# A nanobody against a Devosia papain-like cysteine peptidase

Let's begin with an arginine. It sits on a strand of our target, a papain-like cysteine peptidase from an unclassified Devosia, and offers a binder both a charged tip to pair with and a long stem to lean on. Our binder is a nanobody. All the structures and binding outcomes here are computed predictions, and none has been measured.

The target sequence: MQRVRAAISLGPNCRGKYHLHRVFADASPSGVFDWQVTPVEAIHCYLRQDFAGLFERADLVVRAGVVWNARYGTSHQHEFPRDLSPGQLDACYPAARARHEHLCRKTRALLGGRGPLLLVFSRPVAGEVVAELRAAVSRYNPRLAFHLVAEPAAGAVGDWTGNAEVWDELLTPFDITLLEGLAAAWRKRRRDRRRAAGRAPMPPHALP

The starting nanobody: EVQLVESGGGLVQAGGSLRLSCVASGISSSLDNAAWYRQPPGNERDWVATILGDITLYADSVKGRFTVSRDNAKNTLYLQMNSLEPEDTATYYCWDFTNEIWGQGTLVTVSS

Co-folded model of the target and the binder:
């Protein structure tokens, strides 16, 4: 059993955050990669740019109801109303930018600490892709202790909430060390919600 | 299995034009969401232009001089580069956002 202070998604999609929340509940804090599709090259850009400049209005376009960042190839279904028209982007952008900046600050704070963290990557990829991501996180903060694990096998196409058995096995070696006293109090208060947890939490919008 | 191959690079004088091609193989789908990047000698890779379906966007440094386009029948992405400047000297890479693969690059050298 490996103890970590927090577990967060490193992208590239919503599946990582879904399973972190399902397994670790409130111990899995929100981060910038939770609610967007982020290609690996864009993850590298977030780290290289210290999470700055990844959400500029001039880079954003609407295609088929989805906001895309044309510079970085990210897509942002959950920061905007569904089926957004191109004419609505300017009105929605200030709030979406503020939320994206907030999540960037949270992610930077975790990655800028000492850890240990669990970072999850929610798509099967070649070993060198994982190794380069691990190296990029180490370059971002050489003092950070962390584990980076990747989804070892693909789930069904289009089933972003699936693959639960694979994720249960992937996450089994890890335990989250909460703020012990506060966490104990909060766990007692939340006992009734856990009995209702037959319904997994969902991201802020329906599935993409 | 999926491969991207860039071509059309070469040596050109400032003010000249080149057309780069990026041919996708091993895919039955089009290069619907794709981009061009470039890496100047000794520098990091910079974004040049993106095509998302019928939508195009350009870096400020190339806007008005470069045009990205796609020929679906040939599974080919193009970059038409006009009014070339020495600062455009770089290896140009094609990127497929869907499959997350790079081509091997094609070198463009712009002499003054």
């Amino acid at each position: 059993m490996q103890r970590v202070r927090a577990a967060i998604s490193l992208g590239p999609n919503c599946r990582g955050k879904y399973h972190l929340h399902r397994v670790f509940a409130d111990a899995s804090p929100s981060g910038v990669f939770d609610w967007q599709v982020t290609p690996v090259e864009a993850i590298h850009c977030y780290l290289r740019q210290d999470f700055a400049g990844l959400f500029e209005r001039a880079d954003l376009v609407v295609r088929a109801g989805v906001v895309w960042n044309a510079r970085y190839g990210t897509s942002h279904q959950h920061e905007f109303p569904r089926d957004l028209s191109p004419g609505q982007l300017d009105a929605c952008y200030p709030a979406a930018r503020a939320r994206h900046e907030h999540l960037c600050r949270k992610t930077r704070a975790l990655l800028g600490g000492r850890g240990p963290l669990l970072l999850v990557f929610s798509r099967p990829v070649a070993g060198e892709v994982v190794a380069e991501l691990r190296a990029a996180v180490s370059r971002y903060n050489p003092r950070l202790a962390f584990h980076l694990v990747a989804e070892p096998a693909a789930g069904a196409v289009g089933d972003w909430t699936g693959n639960a058995e694979v994720w249960d096995e992937l996450l089994t070696p890890f335990d989250i060390t909460l703020l012990e006293g506060l966490a104990a109090a909060w766990r007692k208060r939340r006992r009734d919600r856990r009995r209702a947890a037959g319904r997994a939490p969902m991201p802020p919008h329906a599935l993409p | 299995e999926v491969q991207l191959v860039e071509s059309g690079g070469g040596l050109v004088q400032a003010g000249g034009s080149l057309r780069l091609s990026c041919v996708a193989s091993g895919i039955s789908s089009s290069l619907d969401n794709a981009a061009w990047y470039r890496q100047p000698p000794g520098n990091e890779r910079d974004w040049v232009a993106t095509i998302l379906g019928d939508i195009t966007l350009y870096a400020d440094s190339v806007k008005g001089r470069f045009t990205v386009s796609r020929d679906n029948a040939k599974n080919t992405l193009y970059l038409q580069m006009n009014s070339l400047e020495p600062e455009d000297t770089a290896t140009y890479y094609c990127w497929d956002f869907t499959n997350e693969i790079w081509g091997q690059g094609t070198l463009v050298t712009v002499s003054s």

Numbering runs sequentially along each chain, without an antibody scheme. That arginine is target R63, and the nanobody meets it with D32 and N33 from CDR1. CDR2 covers target V61, W68 and A70, while CDR3 reaches toward target P39, V40 and R123. Each mutant is built on the current lead, the best design so far, and compared with it. Swaps are always in the nanobody.

## T50->Y + L52->I

We start in CDR2. T50 rests on target A70 and hydrogen-bonds to its backbone, while L52 lies against target W68 and A70.

The mutant ranks far lower, and the starting design stays. No reliable binding arrangement emerges. Tyrosine may be too bulky for the threonine's place, but we cannot separate the swaps here.

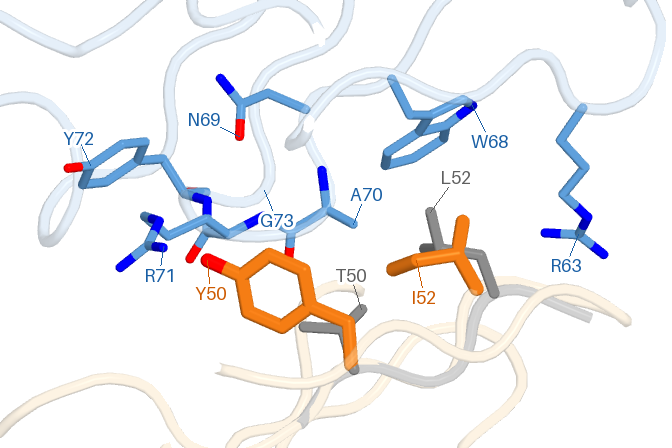
T50->Y + L52->I laid onto the earlier pose near target W68 and A70, with old side chains gray, new ones orange and target residues blue. Only one of the repeated predictions is pictured each time, with dashes for its possible hydrogen bonds; the description keeps to bonds found in a majority of the models.

## E100->I

In CDR3, E100 touches target P39, hydrogen-bonds to the V40 backbone and forms a salt bridge with R123.

Predicted affinity is higher, and this becomes the current lead. Isoleucine gives up the polar bonds and nestles against target V40, R123 and V125. Elsewhere, nanobody N33 meets target W68, and framework E44 pairs with target R48. Burying a hydrophobic side chain plausibly repays the lost salt bridge.

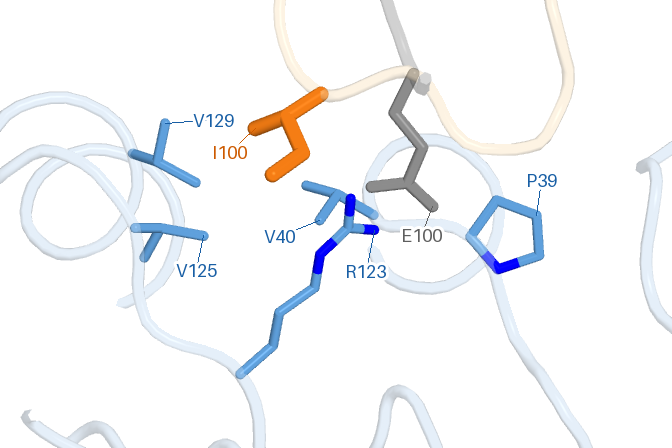
E100->I beside target V40, R123 and V125.

## I55->N + I100->V

I55, in CDR2, leans on target V61 and R63. I100 has the contacts we just saw, with target V40, R123 and V125.

This is a much poorer predicted binder, so we drop it. Asparagine only grazes target V61 and V62, and the shorter valine keeps just R123. Both swaps thin out hydrophobic contact, and either could be responsible.

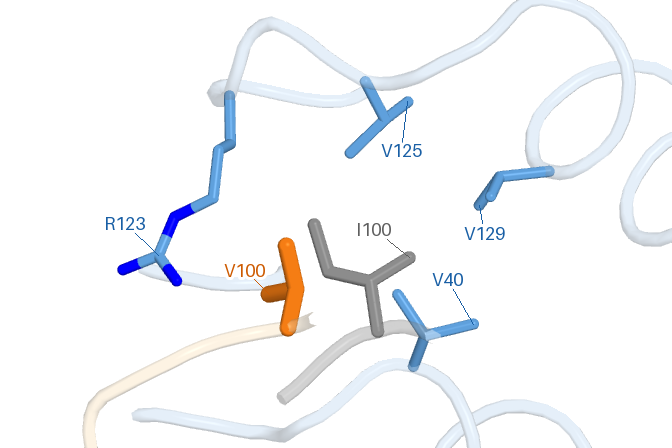
I100->V with target V40, R123 and V125.

## I55->V + T98->P + I101->M

Again we change I55, which covers target V61 and R63. In CDR3, T98 has a backbone hydrogen bond to target R123, and I101 has no lasting contact.

The mutant ranks higher, and all three swaps carry forward. Each position keeps its previous contacts, with M101 still off the interface. Nanobody L52 gains a backbone hydrogen bond to target R63, while the N33 bond to R63 and the E44 salt bridge disappear. Proline may stiffen the loop, but the contacts give no clear explanation.

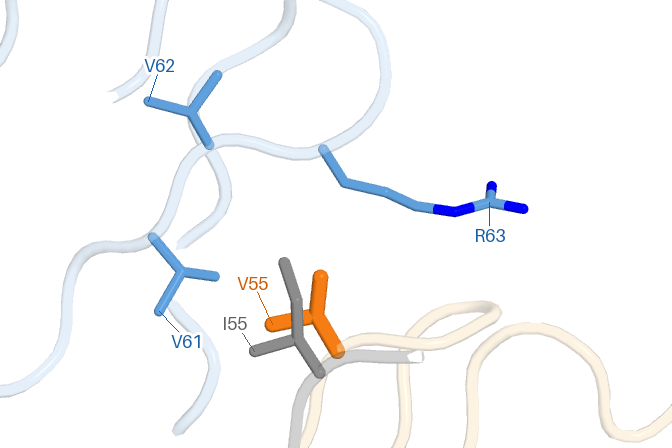
I55->V next to target V61 and R63.

## L52->G

Besides that backbone bond, L52 now presses its side chain against target R63 and W68.

Predicted affinity is far lower, and the current lead stands. Glycine scarcely reaches R63. Although N33 and F97 pick up contacts, nanobody W47, V55 and L57 each lose one. The side chain at 52 probably both fills space and steadies its neighbours.

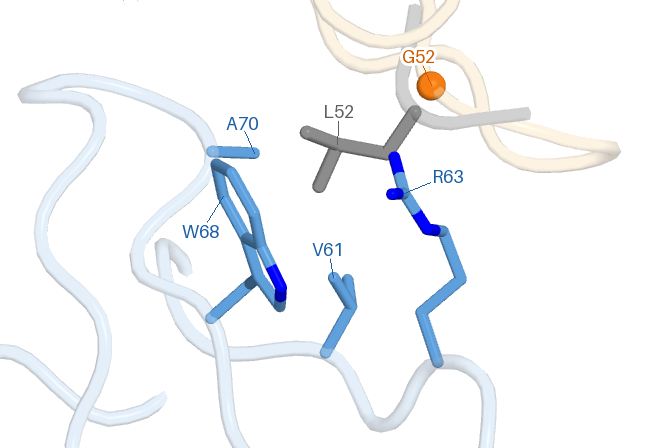
L52->G among target V61, R63, W68 and A70.

## V55->I + L57->K + P98->I

V55 sits on target V61 and R63, and its CDR2 neighbour L57 spans target D59, V61 and A70. P98 bonds through its backbone to target R123.

We get a poorer predicted binder and keep none of these swaps. I55 and I98 preserve the old contacts. Lysine hydrogen-bonds to the target A58 backbone but leaves D59, forming no salt bridge with it. Nanobody L52 also loses its backbone bond. A charge may be unwelcome at 57, though this mutant cannot establish that.

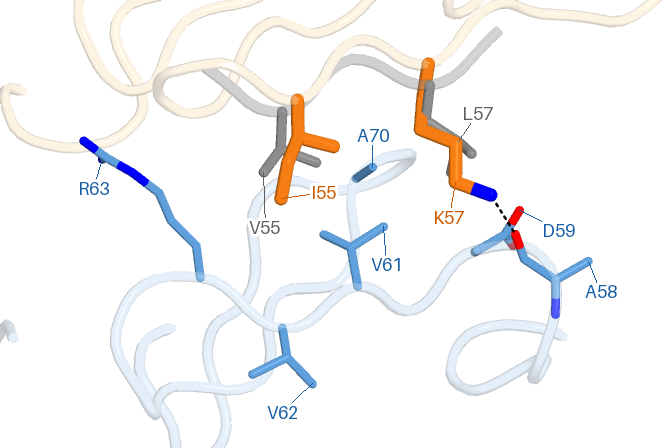
V55->I + L57->K near target A58, D59, V61 and R63.

## L52->I + I100->D

In the current lead, L52 contacts target R63 and W68, and I100 has settled against target V125 and V129.

This pair ranks higher and gives us a new lead. I52 spreads across target V61, R63, W68 and A70. D100 touches target P39, bonds to the V40 backbone and forms a salt bridge with R123. Nanobody E44 pairs with target R48 again, while P98 loses its bond to R123.

Notice that D100 recovers the bonds of the original glutamate, perhaps more cheaply because it is shorter and less flexible. Still, the credit belongs to the pair. And since I52 fits here, T50->Y becomes the likelier culprit in our first mutant.

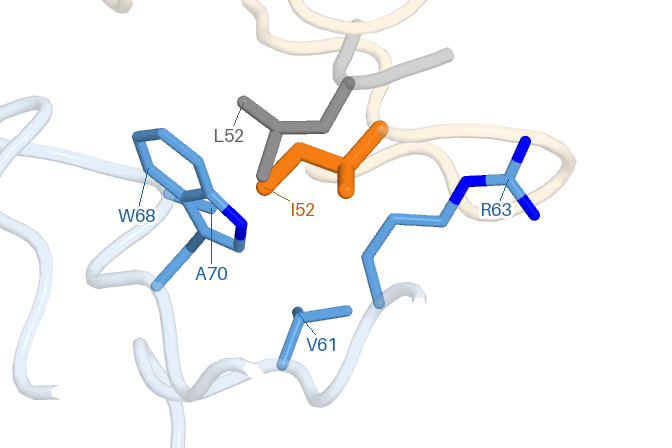
L52->I against target V61, R63, W68 and A70.

## D32->H + P98->D

D32 supplies the salt bridge from CDR1 to target R63, and P98 now rests on target W68.

Predicted affinity is lower, so the lead is unchanged. Histidine hardly meets R63, and aspartate only brushes W68. Nanobody D54 takes over pairing with R63, but E44 loses target R48. The substitute bridge apparently falls short, and a carboxylate is probably a poor partner for the tryptophan's face.

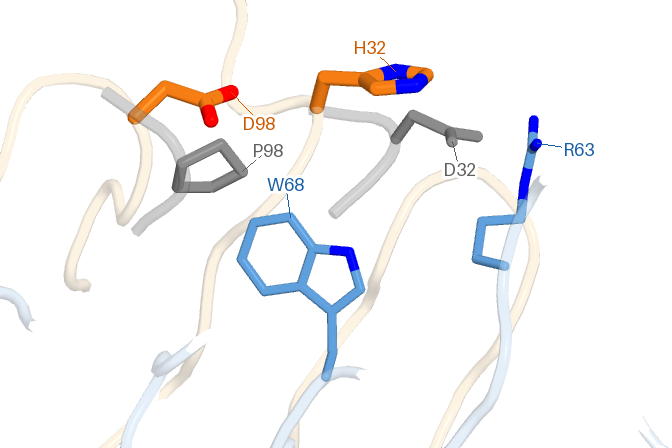
D32->H + P98->D with target R63 and W68.

## I52->R

I52 occupies the patch formed by target V61, R63, W68 and A70.

With arginine there, the design ranks far lower and is set aside. It has no dependable docked structure. We can infer that a long, positive side chain suits neither the hydrophobic patch nor the nearby R63.

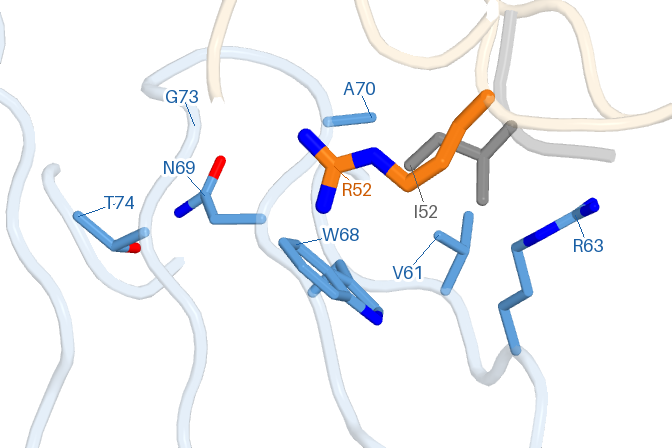
I52->R near target V61, R63, W68 and A70.

## T50->N + D100->E

T50 still holds the backbone of target A70, and D100 engages target P39, V40 and R123.

These modest-looking swaps make a much poorer predicted binder, with no trustworthy placement on the target. We keep the lead. Glutamate at 100 was compatible with docking in the starting design, so suspicion falls on N50, which lacks threonine's hydroxyl and methyl. That remains an inference.

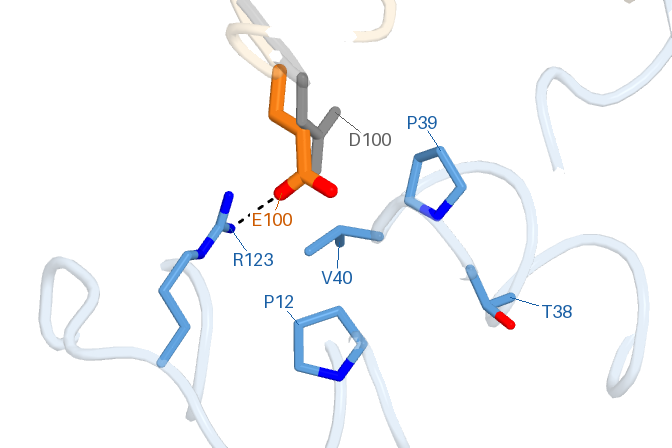
D100->E beside target P39, V40 and R123.

## T50->Y + F97->G

Here we replace T50, on target A70, together with F97, whose ring extends from CDR3 onto target W68 and G73.

The mutant ranks far lower and is discarded, its position on the target unresolved. Tyrosine could crowd the target loop, and glycine removes an aromatic contact. Every mutant lacking T50 has fared badly, though each carries another swap.

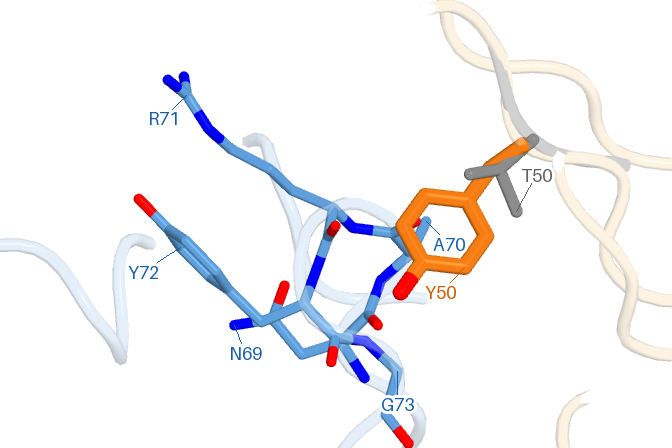
T50->Y laid onto the earlier pose beside target A70, R71 and Y72.

## G53->L + L57->T + P98->L

G53, in CDR2, just skims target R63. L57 covers target D59, V61 and A70, and P98 touches target W68.

Predicted affinity is much lower, and the lead holds. L53 does reach R63, but T57 keeps only A70, and L98 contacts target P208 instead of W68. Nanobody D54 replaces D32 in the R63 salt bridge, and I52 loses V61. Less coverage of the hydrophobic patch is a plausible cause.

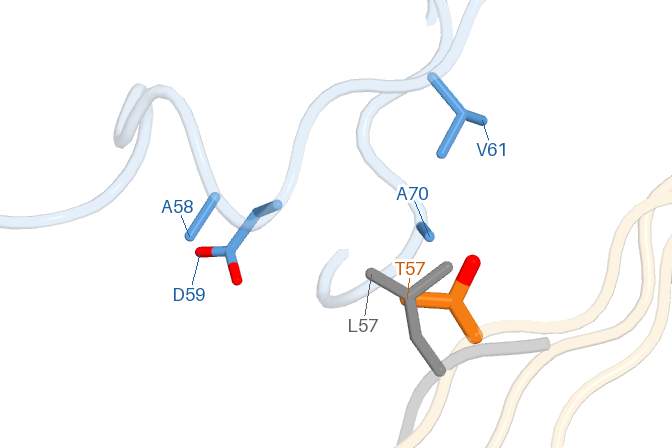
L57->T near target D59, V61 and A70.

## G53->A

Now we add only a methyl group to G53, with its glancing contact to target R63.

The result is a poorer predicted binder, so glycine stays. Alanine makes fuller contact with R63, and nothing else visibly changes, so contacts don't explain the drop. Perhaps this turn needs glycine's backbone freedom.

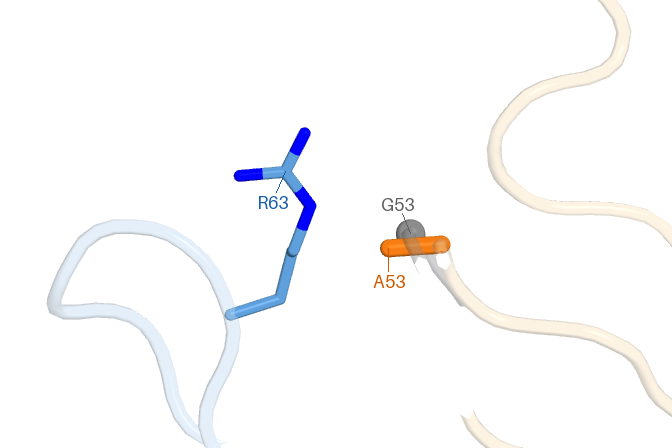
G53->A next to target R63.

## A34->M + L57->Y + P98->I

A34, in CDR1, has no persistent target contact. L57 lies across target D59, V61 and A70, with P98 on target W68.

This combination ranks far lower and is not kept. M34 stays off the interface, I98 retains W68, and Y57 keeps V61 and A70 but loses D59. Nanobody I52 and V55 both come off V61, and the D32 salt bridge breaks. Added bulk at 34 or 57 may displace the loops.

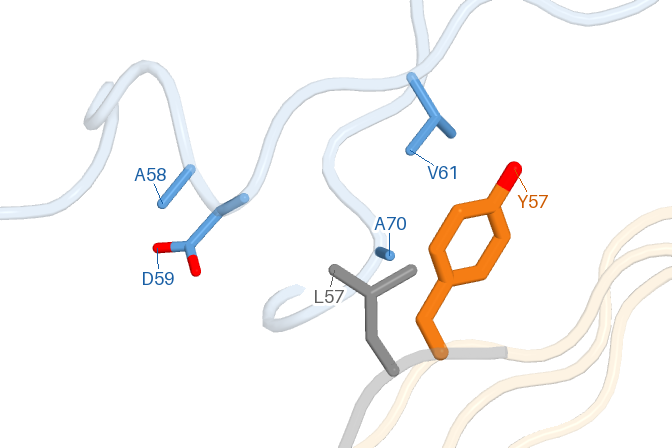
L57->Y near target D59, V61 and A70.

## I52->E

We return to I52, amid target V61, R63, W68 and A70, and offer a negative charge.

Predicted affinity is far lower, and isoleucine stays. No convincing complex forms, despite the chance to pair with R63. Since glycine and arginine also fare badly, this spot seems to need hydrophobic bulk.

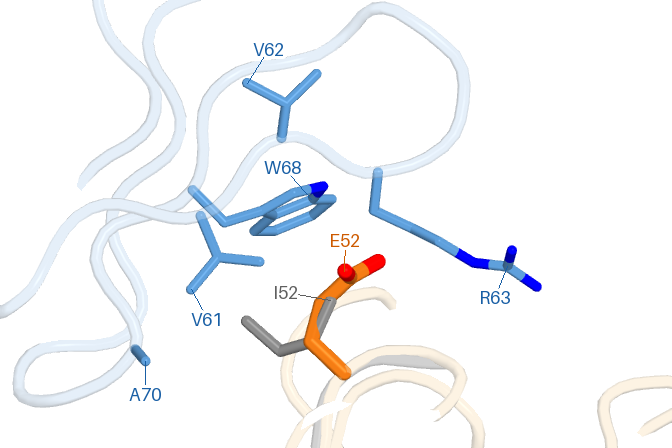
I52->E laid onto the earlier pose among target V61, R63, W68 and A70.

## What this target wants

The best design overall is the lead produced by L52->I + I100->D. Relative to the start, it carries L52->I + I55->V + T98->P + E100->D + I101->M. It is a far better predicted binder, with a confidently modelled interface.

Its sequence: EVQLVESGGGLVQAGGSLRLSCVASGISSSLDNAAWYRQPPGNERDWVATIIGDVTLYADSVKGRFTVSRDNAKNTLYLQMNSLEPEDTATYYCWDFPNDMWGQGTLVTVSS

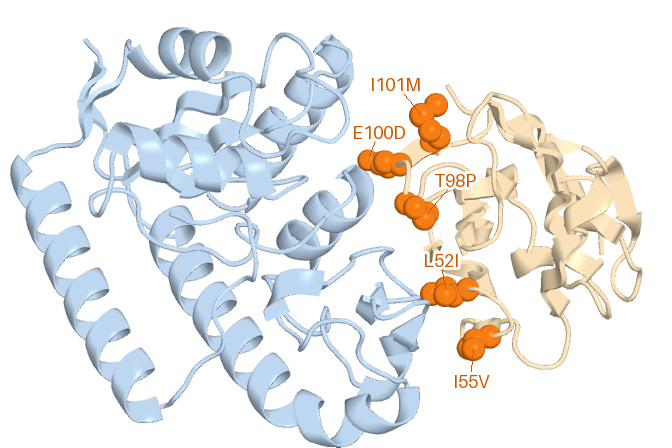
The final complex, with the target pale blue, the nanobody pale orange and the changed side chains as orange spheres.

The predictions favor aliphatic CDR2 side chains over target V61, W68 and A70, with I52 at the centre and V55 and L57 alongside. They favor keeping T50 on the target A70 backbone and glycine at 53. In CDR3, nanobody F97 and P98 cover target W68, and W95 meets target P39, Y72 and G73.

Around that core, acids pair with target arginines: D32 with R63, E44 with R48 and D100 with R123, although position 100 also accommodates isoleucine. From the framework, Y37 and W47 hold target R71, and W102 rests on target E41.

Single swaps show large predicted penalties for charge or glycine at 52, and a smaller one for alanine at 53. Replacing T50, D32 or L57, or making 55 polar, also looks risky, though those swaps appear only in combinations.